The site on bacterial PreQ(1) synthase posed a mixed chemical problem: a strand edge with backbone groups available for hydrogen bonding lay beside a helix, and hydrophobic side chains sat among lysines, glutamates and an arginine.

Target sequence: MGQDTEKKAANRNEVKTYEDIDITILKALPNPATEAYEIKIKVPEFTFLGVQEQPDFATIYMTFYPKNKIIELRALKHYVYQLRNIVVSYERLINIVYDHLVEIYQPERLRLVMVFNPRGGISSRLTIDSDWNIRGGKDEYQTWSEGIDSWLEV

Starting minibinder, 68 residues: RFRVVVYVELKSDSIIIIVDIYDADGALLDSHEYVFDDDDFDDDDDDEYVVVVVYDDDDNTVDVEVYV

Folding the sequences together gives this model.
Amino acid sequence: MGQDTEKKAANRNEVKTYEDIDITILKALPNPATEAYEIKIKVPEFTFLGVQEQPDFATIYMTFYPKNKIIELRALKHYVYQLRNIVVSYERLINIVYDHLVEIYQPERLRLVMVFNPRGGISSRLTIDSDWNIRGGKDEYQTWSEGIDSWLEV
Amino acid sequence: RFRVVVYVELKSDSIIIIVDIYDADGALLDSHEYVFDDDDFDDDDDDEYVVVVVYDDDDNTVDVEVYV
């Protein structure tokens, strides 16, 4: 009884839930820029655990408009790497990551897109944007338009 | 006025940074690529970064720093 309980406790430390996603890995630095700029970050493949503890894979696209803080990119990579041990649903994952990024970097705007690998022939793409209306209904980069299939490219 | 866009790819063994500079009409004026392998990050306590200085039509500067 006691040995089995101790084994189970040790095994629980190997598999984490969404509550264990560590925000303190993220590192922010003062933004020295005098003008607004845009930073687009792609994580081509990261791993997490689905709700049945199965490995799952996704791509992250982040678009930041920094305000007072900028991103230390190695820390961001390590923050994403931790997800490999986290059991989480798609919707909870993107919301927690979004909230952590907003809390640490306090950006002028953040757009976060997660594209999950197909399961059973179904692909999922989730998007959160801090202020969709800041663009005035207009794609300032001219690469965003109705009719371009943004599901495949960014 | 110039527009600066920074593209970053966070790969398992490296970080790739591309800094694109556009003019007001959306034409690409310049593009710089920087590659940081994971082996380059250990042991140093200094952050690595890329600095891009962009001058607008009135010789005003835009400094962009990207930290790795």

All structures and effects described here were predicted by models, and none was measured experimentally.

The binder's first strand paired with target Glu38, Lys40 and Lys42, while its second and fifth strands reached Leu73 on the target helix. Each trial modified the running best, initially this design, and only improvements were carried forward.

## Trial 1: Positions 1, 7 and 10

R1F/Y7M/L10D replaced binder Arg1, salt-bridged to target Glu35; Tyr7, against target Lys40; and first-strand Leu10, nestled among target Ile41, Val43, Leu73, Leu76 and Lys77. Computed binding went down sharply. No reliable pose emerged, plausibly because burying aspartate in that hydrophobic pocket was costly.

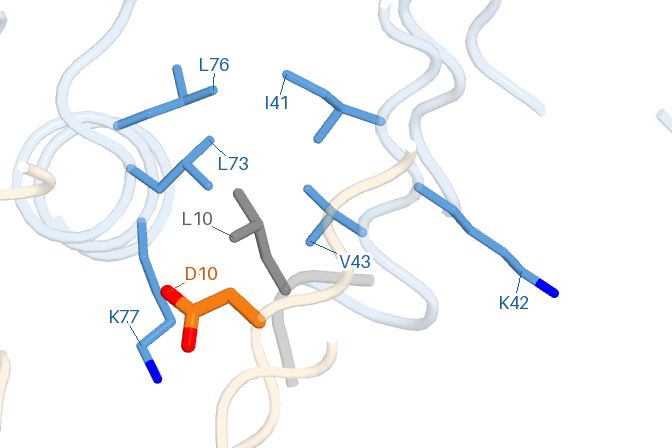
L10D overlaid on the earlier pose near target Ile41, Val43 and Leu76, with the old side chain gray, the new orange and target residues blue. Throughout, dashed lines are the polar contacts of just the one model drawn; the discussion ignores those that don't recur across predictions.

## Trial 2: Positions 4 and 63

V4N/D63Y changed binder Val4, backbone-paired with target Glu38, and fifth-strand Asp63, which grazed target Ala33 and Thr34. The predicted effect was negative. Asn4 lost the pairing and Tyr63 found no lasting partner; asparagine's low strand propensity may have frayed the edge.

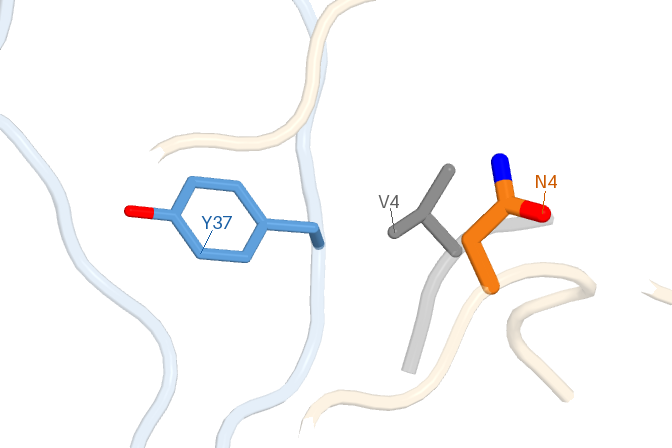
V4N beside target Tyr37.

## Trial 3: Positions 10 and 68

L10G/V68R altered the binder's pocket leucine and terminal Val68, which brushed target Glu72, Leu73 and Arg74. The modelled interaction got much weaker, with no dependable placement. Glycine probably left the pocket empty and the strand more flexible.

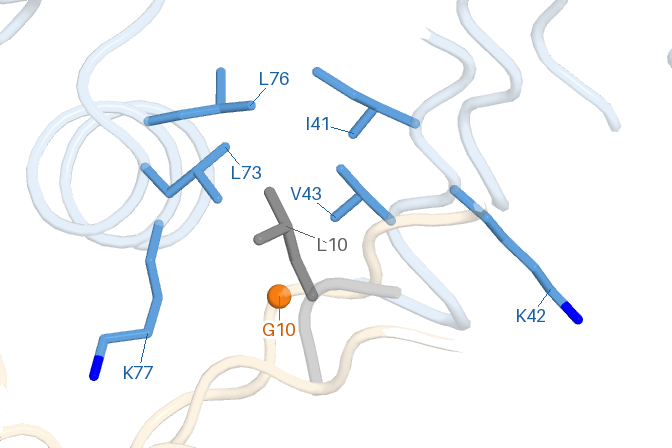
L10G among target Ile41, Val43, Leu73 and Leu76.

## Trial 4: Positions 10, 66 and 67

L10E/V66I/Y67L changed binder Leu10 and two fifth-strand residues: Val66 skimmed target Leu73, while Tyr67 lay against target Leu29, Ile70 and Glu72. The variant was far inferior by the score. Its pose was uncertain, but a carboxylate facing the pocket was a likely liability.

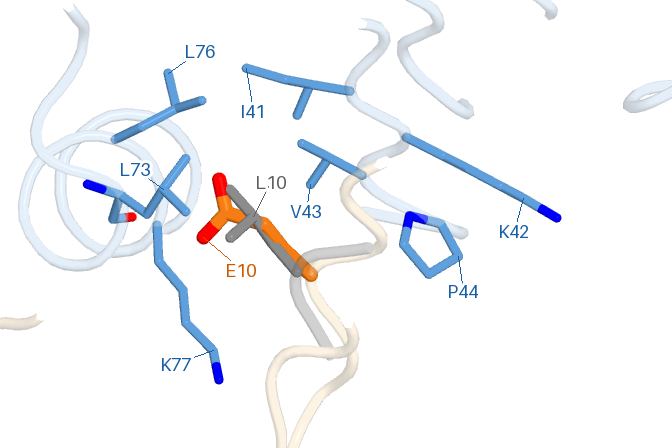
L10E with target Ile41, Val43, Pro44 and Leu76.

## Trial 5: Positions 6, 15 and 17

V6L/I15D/I17Y replaced binder Val6, against target Tyr37 and Ile39, and two second-strand isoleucines touching target Leu73, with Ile15 also reaching target Arg74. This was predicted to weaken binding greatly. The binder shifted, Leu6 lost target Tyr37, and Asp15 formed a salt bridge with target Lys77, while Tyr17 stayed on target Leu73. The ion pair apparently could not repay the lost packing.

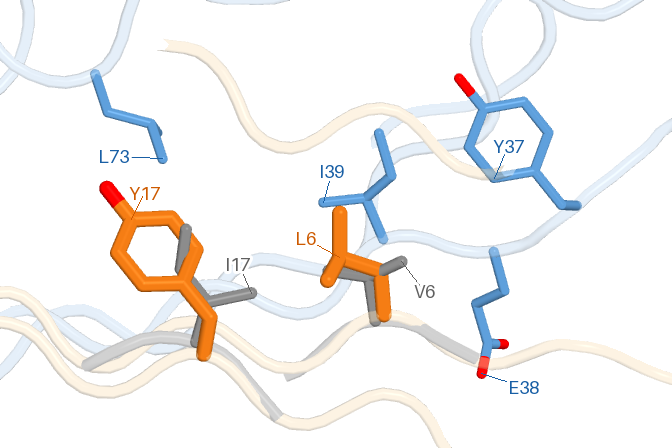
V6L/I17Y near target Tyr37, Ile39 and Leu73.

## Trial 6: Positions 10 and 64

L10E/V64L exchanged the binder's pocket leucine and Val64, which rested on target Tyr37. The predicted effect was strongly negative, and no pose could be trusted. Glutamate had now fared badly with different companions, casting suspicion on it.

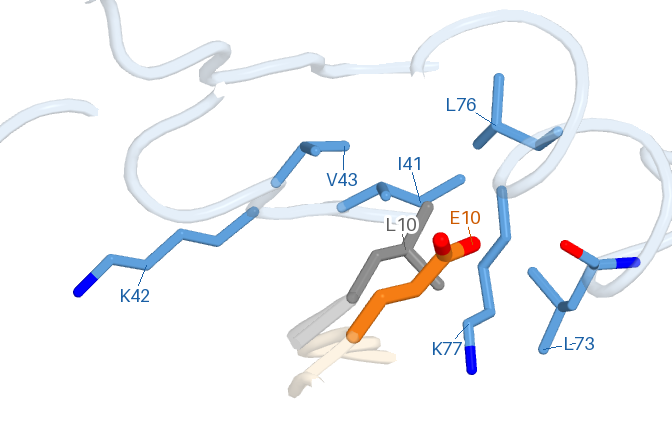
L10E among target Ile41, Val43 and Leu76.

## Trial 7: Positions 8, 15 and 67

V8F/I15H/Y67W changed three binder residues around target Leu73, of which Val8 also touched target Ile39 and Ile41. Computed binding fell steeply. Without a credible pose, crowding by the larger rings remained a guess.

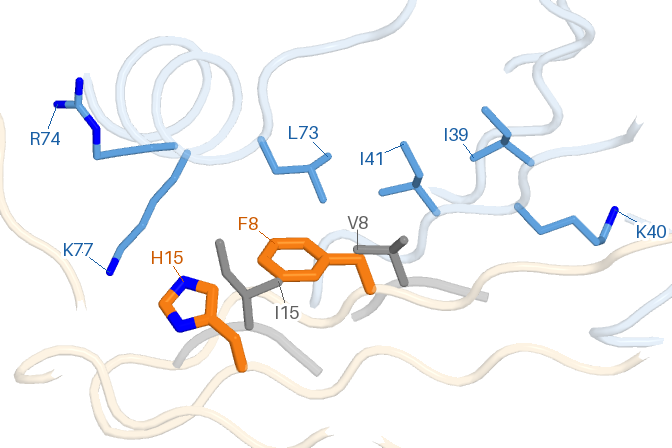
V8F/I15H with target Ile39, Ile41, Leu73 and Arg74.

## Trial 8: Positions 14 and 15

S14W/I15E replaced binder Ser14, whose backbone hydrogen-bonded to target Lys77, and Ile15, against target Leu73 and Arg74. The modelled interaction got weaker. Trp14 lost that bond, Glu15 paired with target Lys77, and binder Ile17 left target Leu73. As with aspartate, a salt bridge seemed a poor exchange for hydrophobic cover.

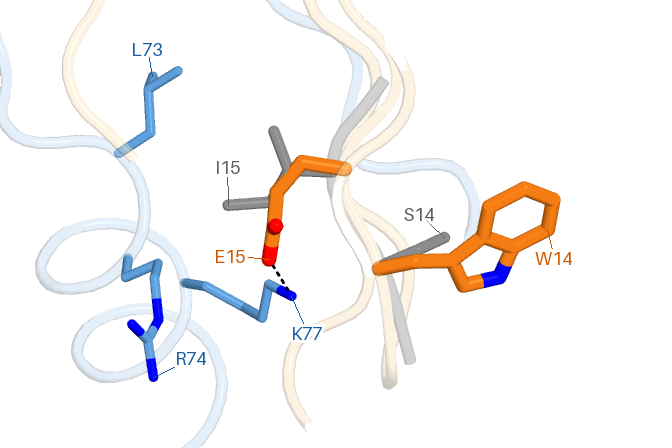
S14W/I15E beside target Leu73, Arg74 and Lys77.

## Trial 9: Positions 10, 11 and 12

L10I/K11R/S12I altered the binder's pocket leucine plus Lys11 and Ser12, whose backbones bonded to target Lys77 and Tyr81, respectively. Computed binding was essentially unchanged, so the starting design stayed. Ile10 kept the pocket contacts except target Leu73, suggesting that an equally large aliphatic residue could serve. Arg11 and Ile12 both offered backbone to target Lys77.

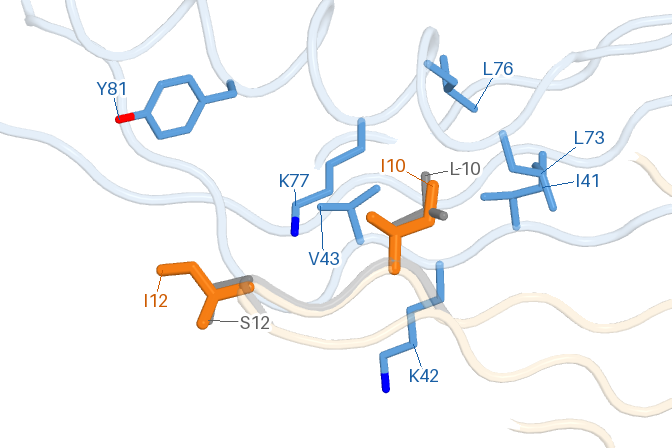
L10I/S12I with target Ile41, Val43, Lys77 and Tyr81.

## Trial 10: Positions 10, 11 and 13

L10H/K11P/D13L changed binder Leu10 in the pocket, Lys11, bonded to target Lys77, and Asp13, which only grazed that lysine. The result was far inferior by the score and could not be placed reliably. Histidine may have been too polar, and proline may have distorted the strand.

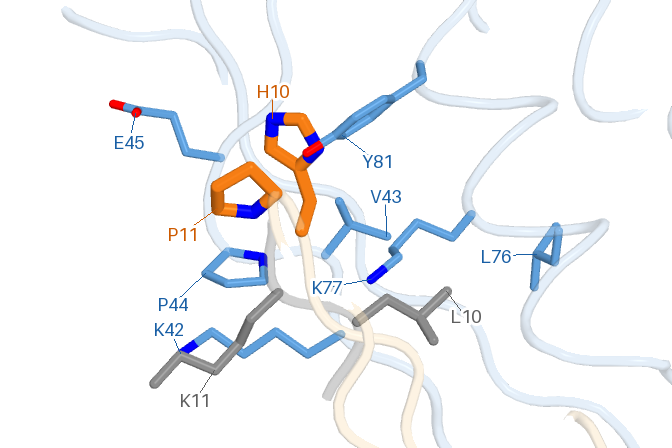
L10H/K11P overlaid on the earlier pose near target Val43, Pro44 and Lys77.

## Trial 11: Positions 8, 10 and 68

V8I/L10V/V68A replaced binder Val8 and Leu10, both touching target Ile41 and Leu73, and the marginal Val68. The combination was predicted to weaken binding. In a shifted pose Ile8 kept its neighbours, but Val10 lost target Ile41, Leu73 and Leu76, probably being too short to fill the pocket.

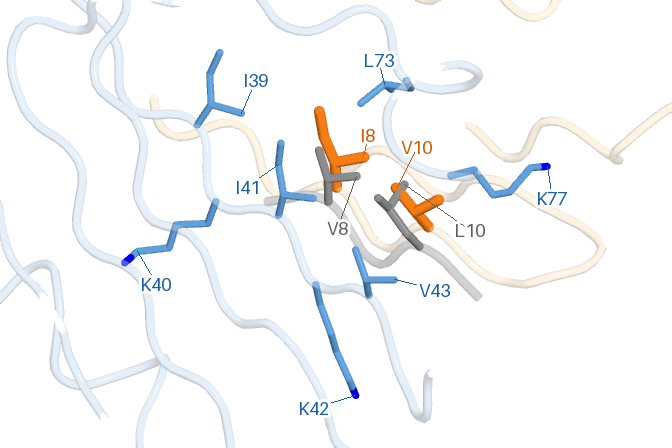
V8I/L10V with target Ile39, Ile41, Val43 and Leu73.

## Trial 12: Positions 7 and 10

Y7E/L10V changed binder Tyr7, lying along target Lys40, and the pocket leucine. The modelled interaction became far weaker, leaving no convincing pose. Losing the aromatic contact may have compounded an underfilled pocket.

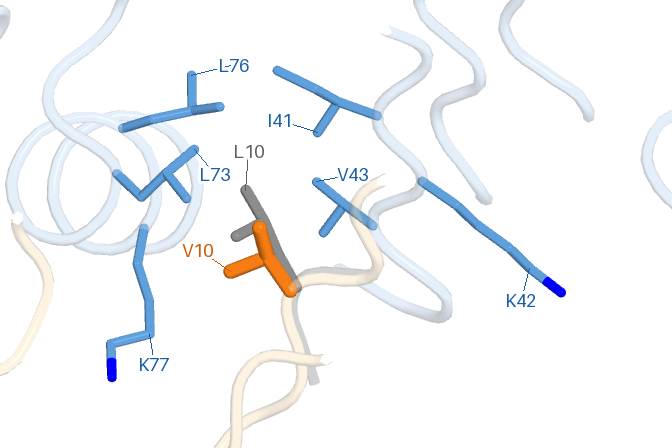
L10V among target Ile41, Val43 and Leu76.

## Trial 13: Positions 8, 49 and 67

V8I/Y49L/Y67Q replaced binder Val8, against target Ile39, Ile41 and Leu73; loop residue Tyr49, without a stable partner; and Tyr67, backbone-paired with target Leu73. The predicted effect was positive, and this became the running best.

The binder shifted and Gln67 disengaged. Leu49 took over the backbone bond, added another to target Glu72, and settled against target Leu73 and Arg74. Its neighbours Asp47 and Glu48 reached target Arg74 and Leu29. Recruiting this loop plausibly explained the gain, although no substitution was tested alone.

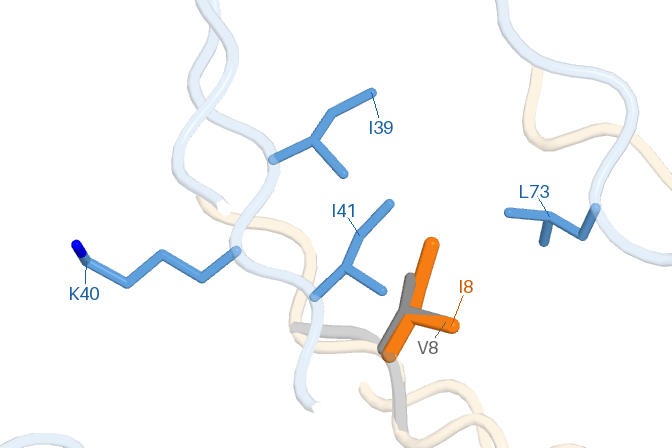
V8I near target Ile39, Ile41 and Leu73.

## Trial 14: Positions 4, 6 and 49

V4Y/V6L/L49N altered binder Val4 and Val6, both backbone-paired with target Glu38, and Leu49 on the target helix. Computed binding went down. Both bonds to Glu38 disappeared, and Asn49 turned toward target Lys27, Leu29 and Glu72, leaving binder Val50 to bond with target Leu73. Shorter strand pairing and lost leucine packing could each have mattered.

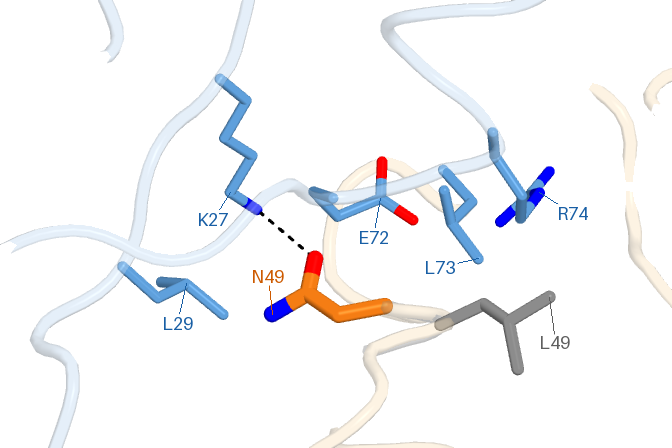
L49N with target Lys27, Leu29, Glu72 and Leu73.

## Trial 15: Positions 13, 47 and 55

D13W/D47Y/Y55R replaced binder Asp13, near target Lys77; Asp47, bonded through its backbone to target Arg74; and fourth-strand Tyr55, which touched target Glu35 and hydrogen-bonded to target Ala36. The variant was inferior by the score. Trp13 stayed peripheral and Tyr47 kept its bond, but Arg55 lost the one to Ala36, which alone may not explain the decline.

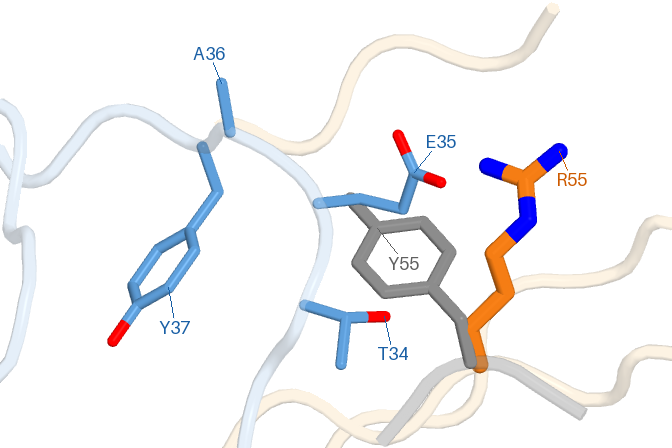
Y55R beside target Glu35 and Ala36.

## Trial 16: Positions 10, 11 and 51

L10W/K11Q/V51W changed the binder's pocket leucine; Lys11, contacting target Pro44 and Lys77; and Val51, skimming target Tyr37, Ile70 and Leu73. This was predicted to weaken binding severely. The pose moved, and Trp10 lost target Ile41 and the backbone bond to target Lys42, suggesting that the indole was too bulky.

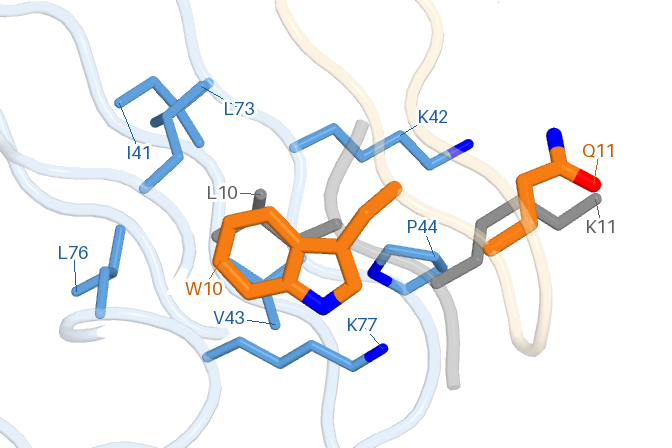
L10W/K11Q with target Ile41, Val43, Pro44 and Lys77.

## Trial 17: Positions 5, 7 and 38

V5K/Y7R/D38E replaced binder Val5, grazing target Glu38; Tyr7, against target Lys40 and Trp151; and Asp38, salt-bridged to target Lys77. The predicted effect was neutral, and the running best stood. The longer acid preserved the bridge, while neither new positive charge found a firm partner, perhaps remaining solvated.

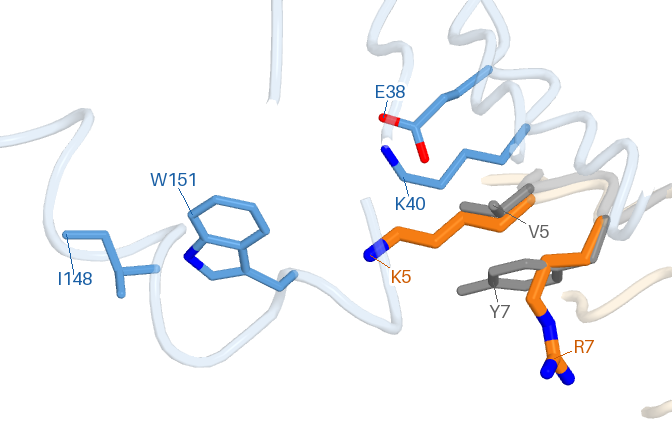
V5K/Y7R near target Glu38, Lys40 and Trp151.

## Trial 18: Positions 5 and 6

V5I/V6I enlarged the binder's peripheral Val5 and its neighbour Val6, which touched target Ile39. Computed binding went up, giving a new running best. Ile5 remained peripheral, Ile6 added target Tyr37, and binder Val53 met target Ala33. Unlike leucine earlier, Ile6 combined the Tyr37 contact with intact strand pairing. Its strand-favoring beta branch may have helped, though Ile5 could also have contributed.

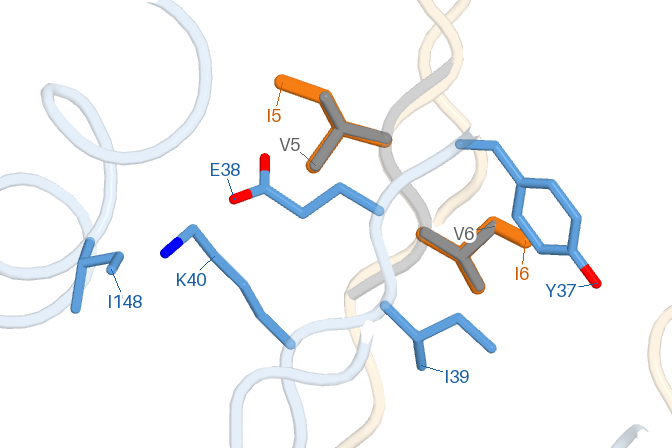
V5I/V6I with target Tyr37, Glu38, Ile39 and Lys40.

## Trial 19: Positions 10, 12 and 55

L10I/S12M/Y55F changed the binder's pocket leucine; Ser12, bonded to target Lys77 and Tyr81; and Tyr55, contacting target Ala33, Glu35 and Ala36. The modelled interaction stayed about as strong, and the substitutions were not kept. Ile10 lost target Val43, Met12 preserved the backbone bonds, and Phe55 retained its packing without the hydrogen bond, suggesting that the hydroxyl was dispensable.

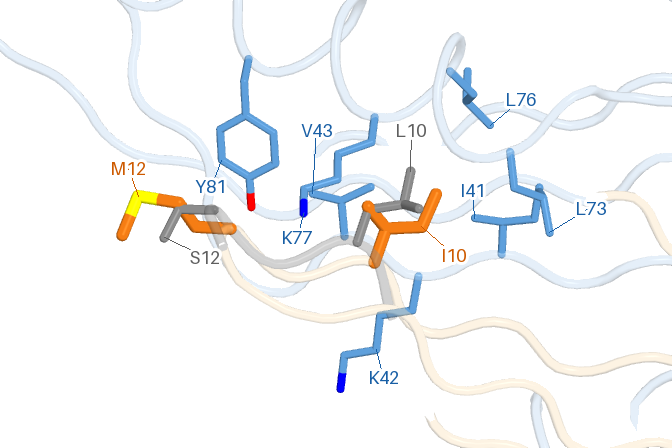
L10I/S12M with target Ile41, Leu76, Lys77 and Tyr81.

## What this target wants

The best design came from trial 18, carried V5I/V6I/V8I/Y49L/Y67Q, and was far superior to the start by the score, with a confidently predicted interface.

Final sequence: RFRVIIYIELKSDSIIIIVDIYDADGALLDSHEYVFDDDDFDDDDDDELVVVVVYDDDDNTVDVEVQV

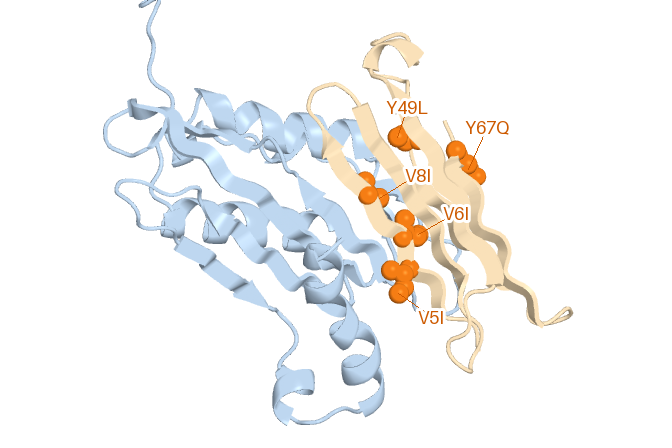
The final complex, target pale blue and binder pale orange, with side chains changed from the start as orange spheres.

The predictions favored a binder strand paired with target Glu38, Lys40 and Lys42, presenting valine at position 4, isoleucines at 6 and 8, and leucine or isoleucine at 10. They also favored aliphatic residues at binder positions 15, 17 and 49 around target Leu73, and probably an aromatic ring at 55. At the rim, binder Asp38, Asp47 and Glu48 paired with target Lys77, Arg74 and Lys27, respectively, while binder positions 5 and 12 tolerated varied chemistry.

Because substitutions always came in groups, these preferences remained inferences. The predictions argued most consistently against charged, polar, undersized or bulky residues at binder position 10, and also against trading the packing at 15 for a salt bridge or disturbing the paired strand.